Q: The target is a Lactobacillus PRD domain protein: MKVELYKEFQKYIAKSNYKDELRRVMVYVVSLIHQNKLHPSDIETQILGNHLSEMVNRAKNGKKLEKVDKKIFAKVSQQSLEMSQQVVDFIDNNIGKIAESEKYVLSIHFENMKLD

The starting binder is a nanobody: QVQLQESGGGLVQAGGSLRLSCAASGHVLRLGDMGWFRQAPGKEREFVGAIHLIYVRTSYADSVKDRFTISRDNAKNTVYLEMNNLKPEDTAVYYCAAKRLFSSGELRAENADYWGQGTQVTVSS

Co-folded model of the target and the binder:
């Protein structure tokens, strides 16, 4: 199946020092968004594209996102947490290790897509 | 859509204390920073302080540093401004403001996405 990337994602790939890695992550994420029947706005895809680029950069350079208090995320749905865990697992297995906090911060991107 | 509602303003003697509250409602997971600005008559709105809602970092204007404290009650989606050792020059309308998560830069008046209606604080000598 051909997965078309959002146009805002292509902007971040063009700027990236890790174009192939970022593209692979973005293709995976678009698939997840479709499987979960989410419909992000152009603004949401722009914000997510920047965040995925930063995640790949941290994974490639061994940088760790700051720790977060998990209680802040108590209102995030299980769907959004599962989606973000899948992305983190993909990055861990294919690109490089990243901090547990990445799951929680990324989950807000998916949760906000559920809001109109 | 996020709504911000301030409370806690009033009249207080110099040297006294006051605690302002800002309750956020609506799509609160969209918020990244919340903070306080104030505007005295005939002056521009000035930054007082802010808190990053995910990483829990605070910042303050030099004029209020060591006297004002910002804190958060996550369960109530409420940010507080605890003002101690108040001075007549702290007299102003205090506004709660918020910026969307993942937007660039620190909270400033020109990049705030949401504003409360303001609450008057009057410090008498």
């Amino acid at each position: 199946m051909k997965v078309e990337l959002y146009k805002e994602f292509q902007k971040y790939i063009a700027k990236s020092n890790y174009k192939d890695e970022l593209r692979r992550v973005m293709v995976y994420v678009v698939s997840l968004i479709h499987q979960n029947k989410l419909h992000p706005s152009d603004i949401e895809t722009q914000i997510l594209g920047n965040h995925l680029s930063e995640m790949v950069n941290r994974a490639k350079n061994g940088k760790k996102l700051e720790k977060v208090d998990k209680k802040i995320f108590a209102k995030v749905s299980q769907q959004s947490l599962e989606m973000s865990q899948q992305v983190v697992d993909f990055i861990d297995n294919n690109i490089g290790k990243i901090a547990e906090s990445e799951k929680y911060v990324l989950s807000i991107h998916f949760e906000n897509m559920k809001l109109d | 859509q996020v709504q911000l509602q301030e409370s806690g303003g009033g009249l207080v003697q110099a040297g006294g204390s006051l605690r302002l509250s800002c309750a956020a409602s609506g799509h609160v997971l969209r918020l990244g920073d919340m903070g306080w600005f104030r505007q005295a008559p005939g002056k521009e709105r000035e930054f007082v302080g802010a808190i990053h809602l995910i990483y829990v970092r605070t910042s303050y204007a030099d004029s209020v540093k060591d006297r004002f404290t910002i804190s958060r009650d996550n369960a109530k989606n409420t940010v507080y401004l605890e003002m101690n050792n108040l001075k007549p020059e702290d007299t102003a309308v205090y506004y709660c403001a918020a910026k969307r998560l993942f937007s660039s830069g620190e909270l400033r008046a020109e990049n705030a996405d949401y504003w409360g209606q303001g609450t008057q604080v009057t410090v008498s000598s």

Where do they meet?

A: The nanobody covers target helices bearing Ile47, Phe73, Val105 and Ile108, and a loop bearing Glu66 and Val68. Numbering is sequential along each chain, not an antibody scheme. All structures and outcomes here are predicted rather than measured, and real binding may differ.

Q: Should p.Tyr55Arg, in the binder's CDR2, be avoided?

A: Yes, predicted binding drops sharply. Tyr55 rests against target Glu66 and Val68, whereas the arginine variant cannot be placed reliably. Despite the nearby glutamate, this spot seems to prefer a ring to a positive charge.

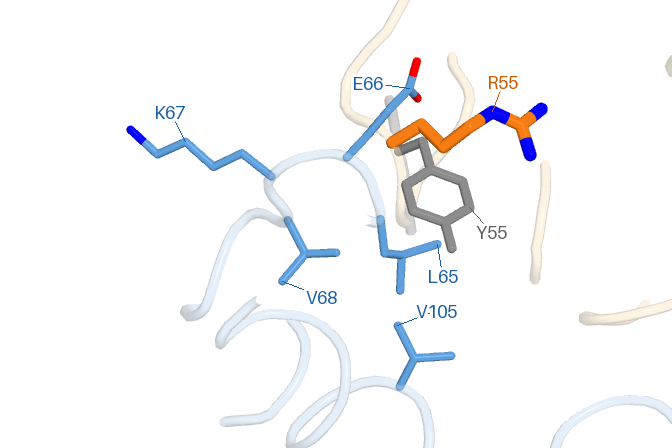
The p.Tyr55Arg change, old side chain gray and new orange, with target residues including Glu66 and Val68 in blue. Throughout, dashed lines are the polar contacts of just the one model drawn; a bond that most other predictions lack is treated as absent in the text.

Q: Would p.Lys99Leu with p.Phe102Ser, in CDR3, make a stronger or weaker candidate?

A: Weaker, by prediction, and its placement is uncertain. Lys99 has no stable target contact, but Phe102 lies against target Ile47, Val105, Ile108 and His109. Losing that hydrophobic cover may be the cost, though neither change is isolated.

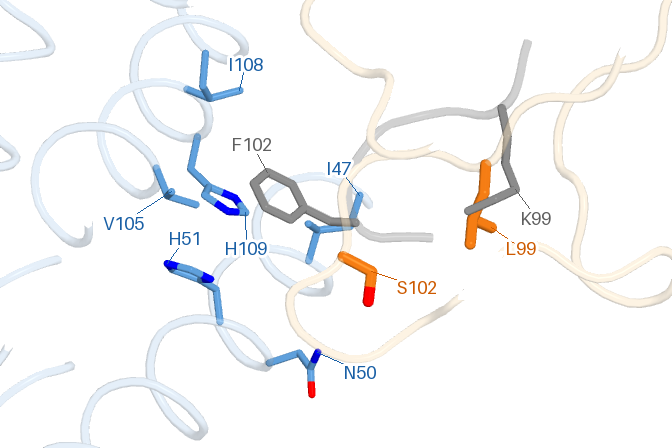
The p.Lys99Leu and p.Phe102Ser changes, with target Ile47, Val105, Ile108 and His109.

Q: What consequence does p.Tyr55Glu with p.Arg57Tyr have?

A: Modelled binding becomes weaker, with no dependable pose. The pair removes both Tyr55's packing and Arg57's salt bridge to target Glu66, which the new glutamate might also repel.

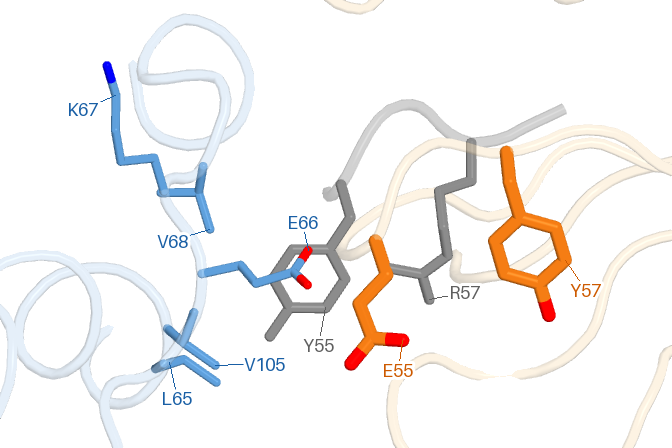
The p.Tyr55Glu and p.Arg57Tyr changes, with target Glu66, Lys67 and Val68.

Q: Tell me whether the p.Tyr55Trp variant gains or loses affinity.

A: It gains predicted affinity and becomes the best design so far. Tryptophan keeps the contacts with target Glu66 and Val68 and also reaches Leu65 and Val105. Its larger ring system probably spans hydrophobic surface between loop and helix.

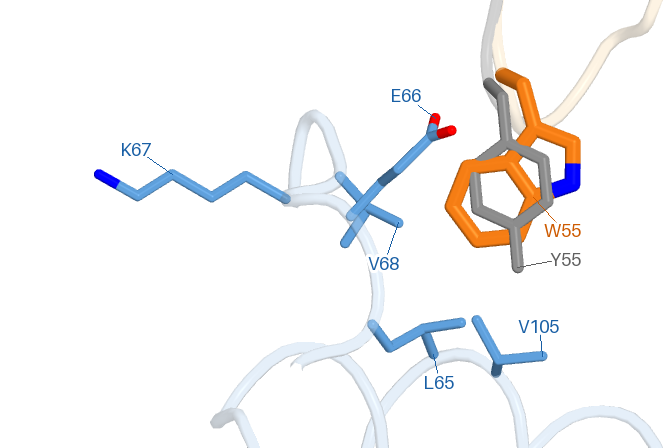
The p.Tyr55Trp change, with target Leu65, Glu66, Val68 and Val105.

Q: With Trp55 kept, would p.Phe102Thr likely compromise the binder's hold?

A: Yes, the computed hold is far weaker, and no clear binding arrangement emerges. Small, polar threonine presumably cannot replace the ring against target Ile47, Val105, Ile108 and His109, packing this version of the binder seems to rely on.

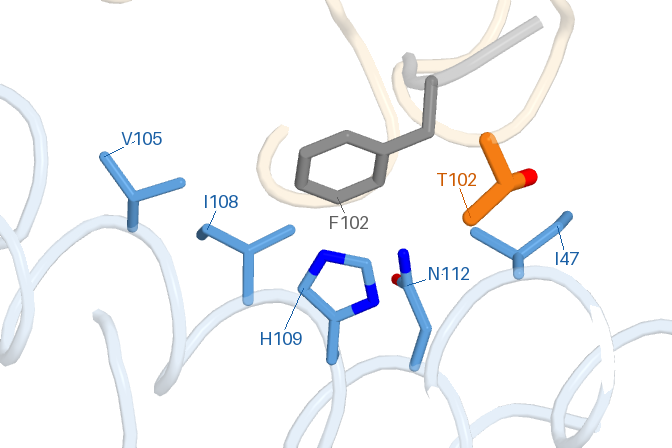
The p.Phe102Thr change, with target Ile47, Val105, Ile108 and His109.

Q: Should p.Trp55Tyr with p.Phe102Ser be avoided?

A: Yes, binding is expected to drop. Tyr55 retains target Leu65 and Glu66 but loses Val68 and Val105, while Ser102 only grazes target Ile47. Packing thins at both positions, so either could contribute.

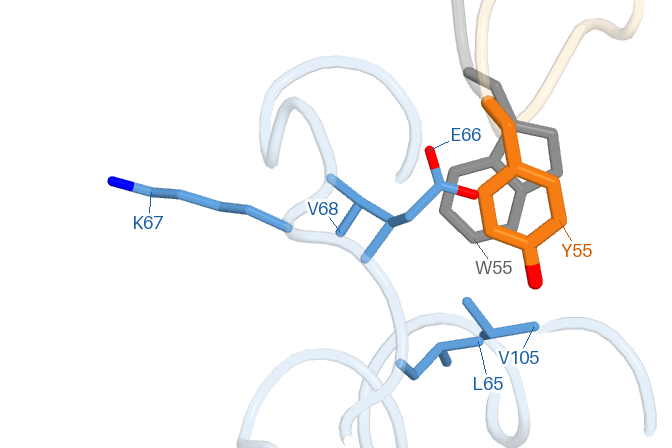
The p.Trp55Tyr change, with target Leu65, Glu66, Val68 and Val105.

Q: Would p.Leu101Tyr with p.Ser103Tyr, in CDR3, make a stronger or weaker candidate?

A: Stronger, the predictions suggest, and both are carried forward. Residue 101 shifts from target Ile108 to Asn112, while 103 makes no lasting contact before or after. Binder Leu29 gains packing against target Lys75 and a backbone hydrogen bond to Asn112, and framework Asn74 gains a hydrogen bond to target Asp69. Binder Phe102 loses target Val105 and His109. The benefit may come from this broader resettling.

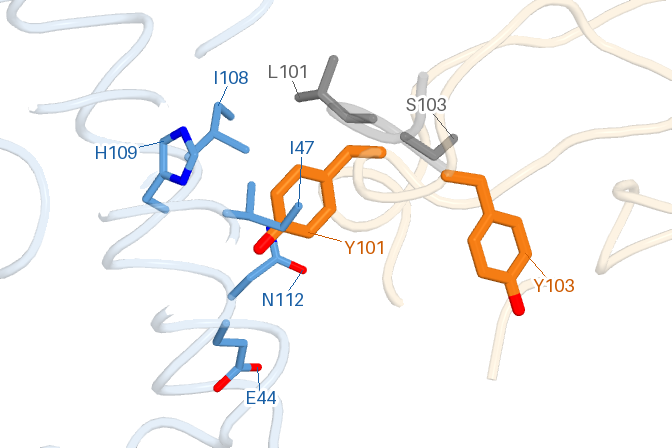
The p.Leu101Tyr and p.Ser103Tyr changes, with target Ile47, Ile108 and Asn112.

Q: What does p.Leu29Tyr with p.Ile54Leu do to binding?

A: Predicted binding becomes much weaker, with no trustworthy placement. Beforehand, CDR1's Leu29 nestles against target Lys75, Val76 and Glu111, while CDR2's Ile54 skims target Val68, Ile72, Phe73 and Val105. Tyrosine may be too bulky at 29, but the altered branching at 54 could matter too.

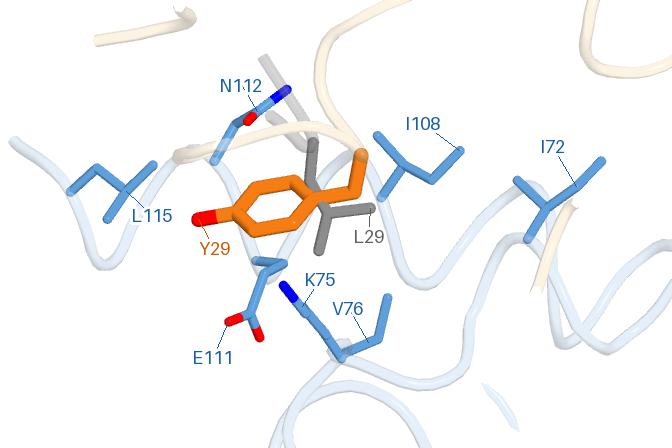
The p.Leu29Tyr change, with target Lys75, Val76, Glu111 and Asn112.

Q: Does the p.Trp55Arg variant gain or lose affinity?

A: It loses a great deal of predicted affinity. Tryptophan's fit against target Leu65, Glu66, Val68 and Val105 gives way to an unresolved pose, again suggesting that a flexible, charged side chain suits this patch poorly.

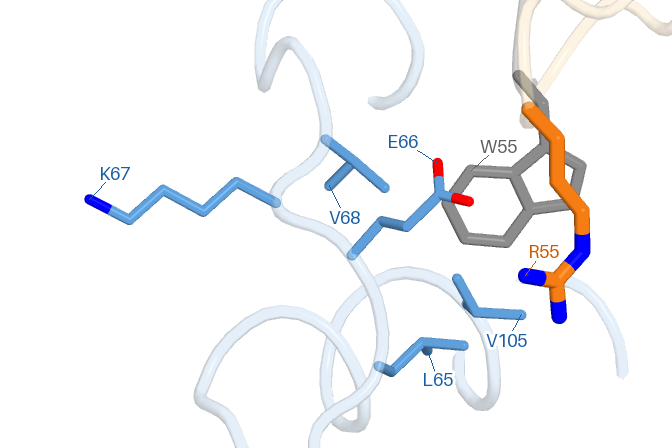
The p.Trp55Arg change, with target Leu65, Glu66, Val68 and Val105.

Q: Would p.Ile54Met with p.Tyr101Ala likely compromise the hold?

A: Yes, the modelled hold loosens. Met54 settles against target Phe73 and Val105, and binder Phe102 trades target Ile43 for Val105, Ile108 and His109. However, Ala101 no longer reaches target Asn112, binder Leu29 loses its hydrogen bond there, and binder Asn74 stops packing against target Asp69. These losses apparently outweigh the added packing.

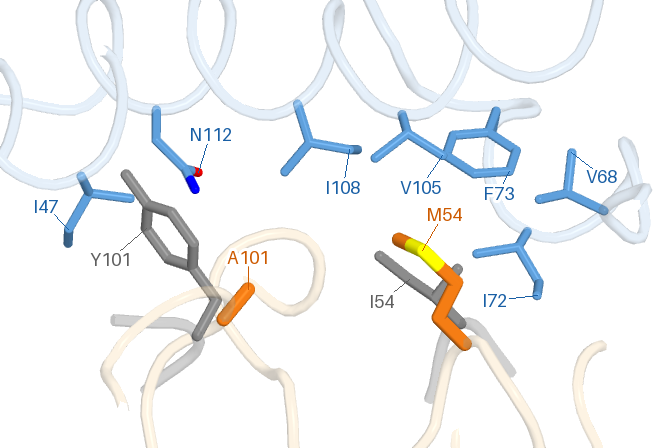
The p.Ile54Met and p.Tyr101Ala changes, with target Phe73, Val105 and Asn112.

Q: Should p.His27Phe, in CDR1, be avoided?

A: Yes, computed binding falls steeply. Phenylalanine keeps histidine's contact with target Leu115 and adds Glu111. But binder Leu29 shifts from target Lys75 to Ile72 and loses its bond to Asn112, while binder Asn74 loses its packing against target Asp69. The larger, nonpolar ring may unsettle the interface, even though binder Phe102 picks up target Ile108.

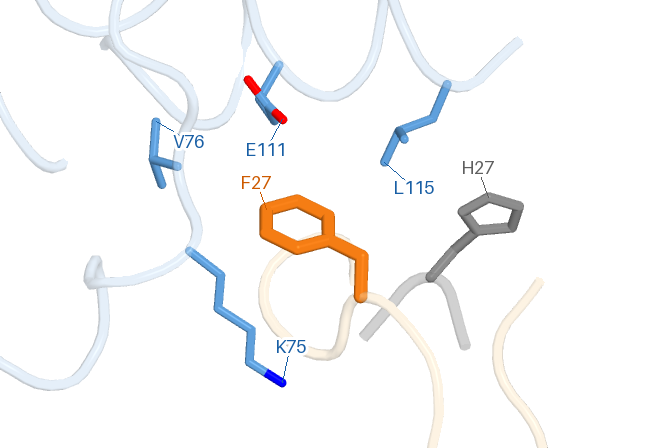
The p.His27Phe change, with target Glu111 and Leu115.

Q: Would p.Trp55Tyr with p.Tyr101Phe make a stronger or weaker candidate?

A: Far weaker, by prediction. The smaller ring at 55 gives up target Leu65 and Val105, and Phe101, lacking the hydroxyl, moves from target Asn112 to Ile108 and His109. Packing against target Asp69 and Ile43 also diminishes. This fits a preference for Trp55, although the two effects cannot be separated.

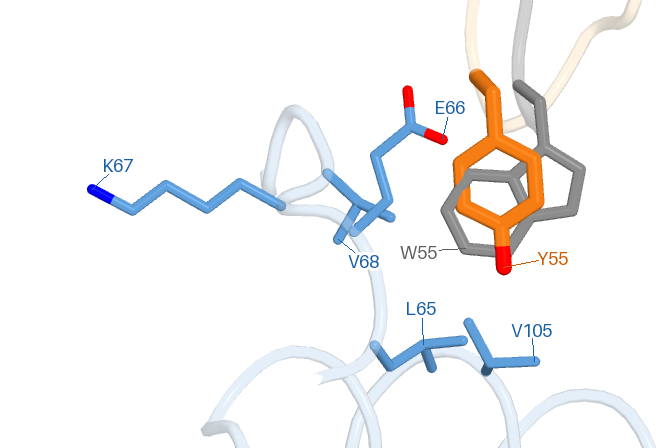
The p.Trp55Tyr change, with target Leu65, Val68 and Val105.

Q: What consequence does p.Leu29Ile with p.Phe102Gly have?

A: Predicted binding becomes stronger, making this the best design so far. Ile29 keeps target Val76 and reaches Ile108, without leucine's backbone bond to Asn112. Gly102 merely brushes target Ile47, where phenylalanine covered Ile43 and Ile47.

Other binder residues step in: Tyr103 meets target Ile43, Ile54 meets target Ile108, and Tyr101 leaves target Asn112 to hydrogen-bond with His109. Some framework packing is lost. Glycine may let the flanking tyrosines, absent from the serine and threonine variants, take over, though Ile29 could equally deserve credit.

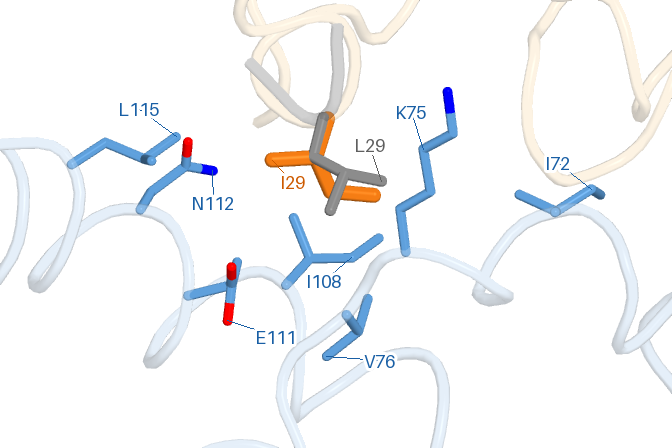
The p.Leu29Ile change, with target Val76, Ile108 and Asn112.

Q: Tell me whether the p.Ile54Phe variant gains or loses affinity.

A: It is expected to lose heavily. Residue 54 leaves target Ile108 for Ile72, Phe73 and Val105. Those are reasonable hydrophobic partners, so the contacts alone do not explain the loss; the rigid ring may fit the space poorly.

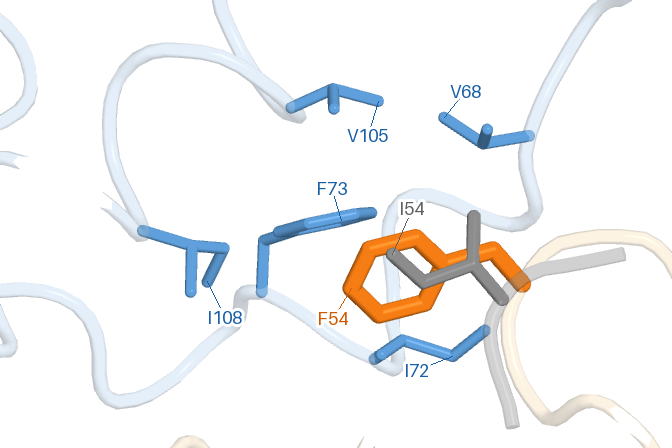
The p.Ile54Phe change, with target Ile72, Phe73, Val105 and Ile108.

Q: Would p.Val56Gly, in CDR2, likely compromise the hold?

A: Unlikely; the modelled hold tightens, and the change is kept. Neither residue touches the target consistently. Binder Asn74 regains packing against target Asp69, while binder Arg57 loses its salt bridge to target Glu66. The contacts offer no clear explanation, though glycine may relax the loop beside Trp55.

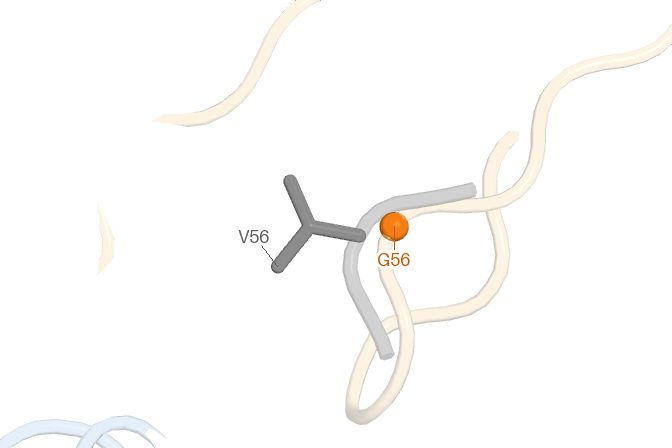
The p.Val56Gly change, with no target residue close enough to draw.

Q: Which design is best overall?

A: The one carrying p.Leu29Ile, p.Tyr55Trp, p.Val56Gly, p.Leu101Tyr, p.Phe102Gly and p.Ser103Tyr. It is predicted to bind far better than the start, with a confidently modelled interface: QVQLQESGGGLVQAGGSLRLSCAASGHVIRLGDMGWFRQAPGKEREFVGAIHLIWGRTSYADSVKDRFTISRDNAKNTVYLEMNNLKPEDTAVYYCAAKRYGYSGELRAENADYWGQGTQVTVSS

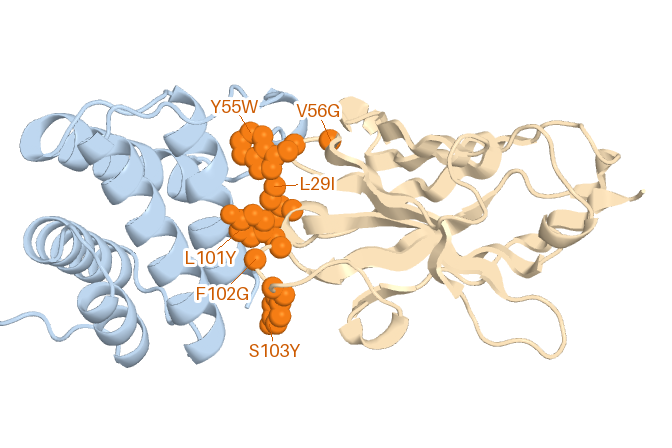
The final complex, target pale blue and binder pale orange, with side chains that differ from the start as orange spheres.

Q: What does this target want from a binder?

A: The predictions favor hydrophobic packing edged with polar bonds. The clearest preference is tryptophan at 55, against target Leu65, Glu66, Val68 and Val105, with glycine at 56. Isoleucines at 29 and 54 meet target Ile108. Around Gly102, Tyr101 hydrogen-bonds to target His109 and Tyr103 covers target Ile43 and Ile47, although these residues and Ile29 are supported only by paired changes. At the edges, binder His27 rests on target Leu115, binder Arg30 forms a salt bridge with target Asp116, and binder Asn74 hydrogen-bonds to target Asp69.

The predictions disfavor charge at 55, phenylalanine at 27 or 54, and small polar residues at 102 when the flanking tyrosines are absent.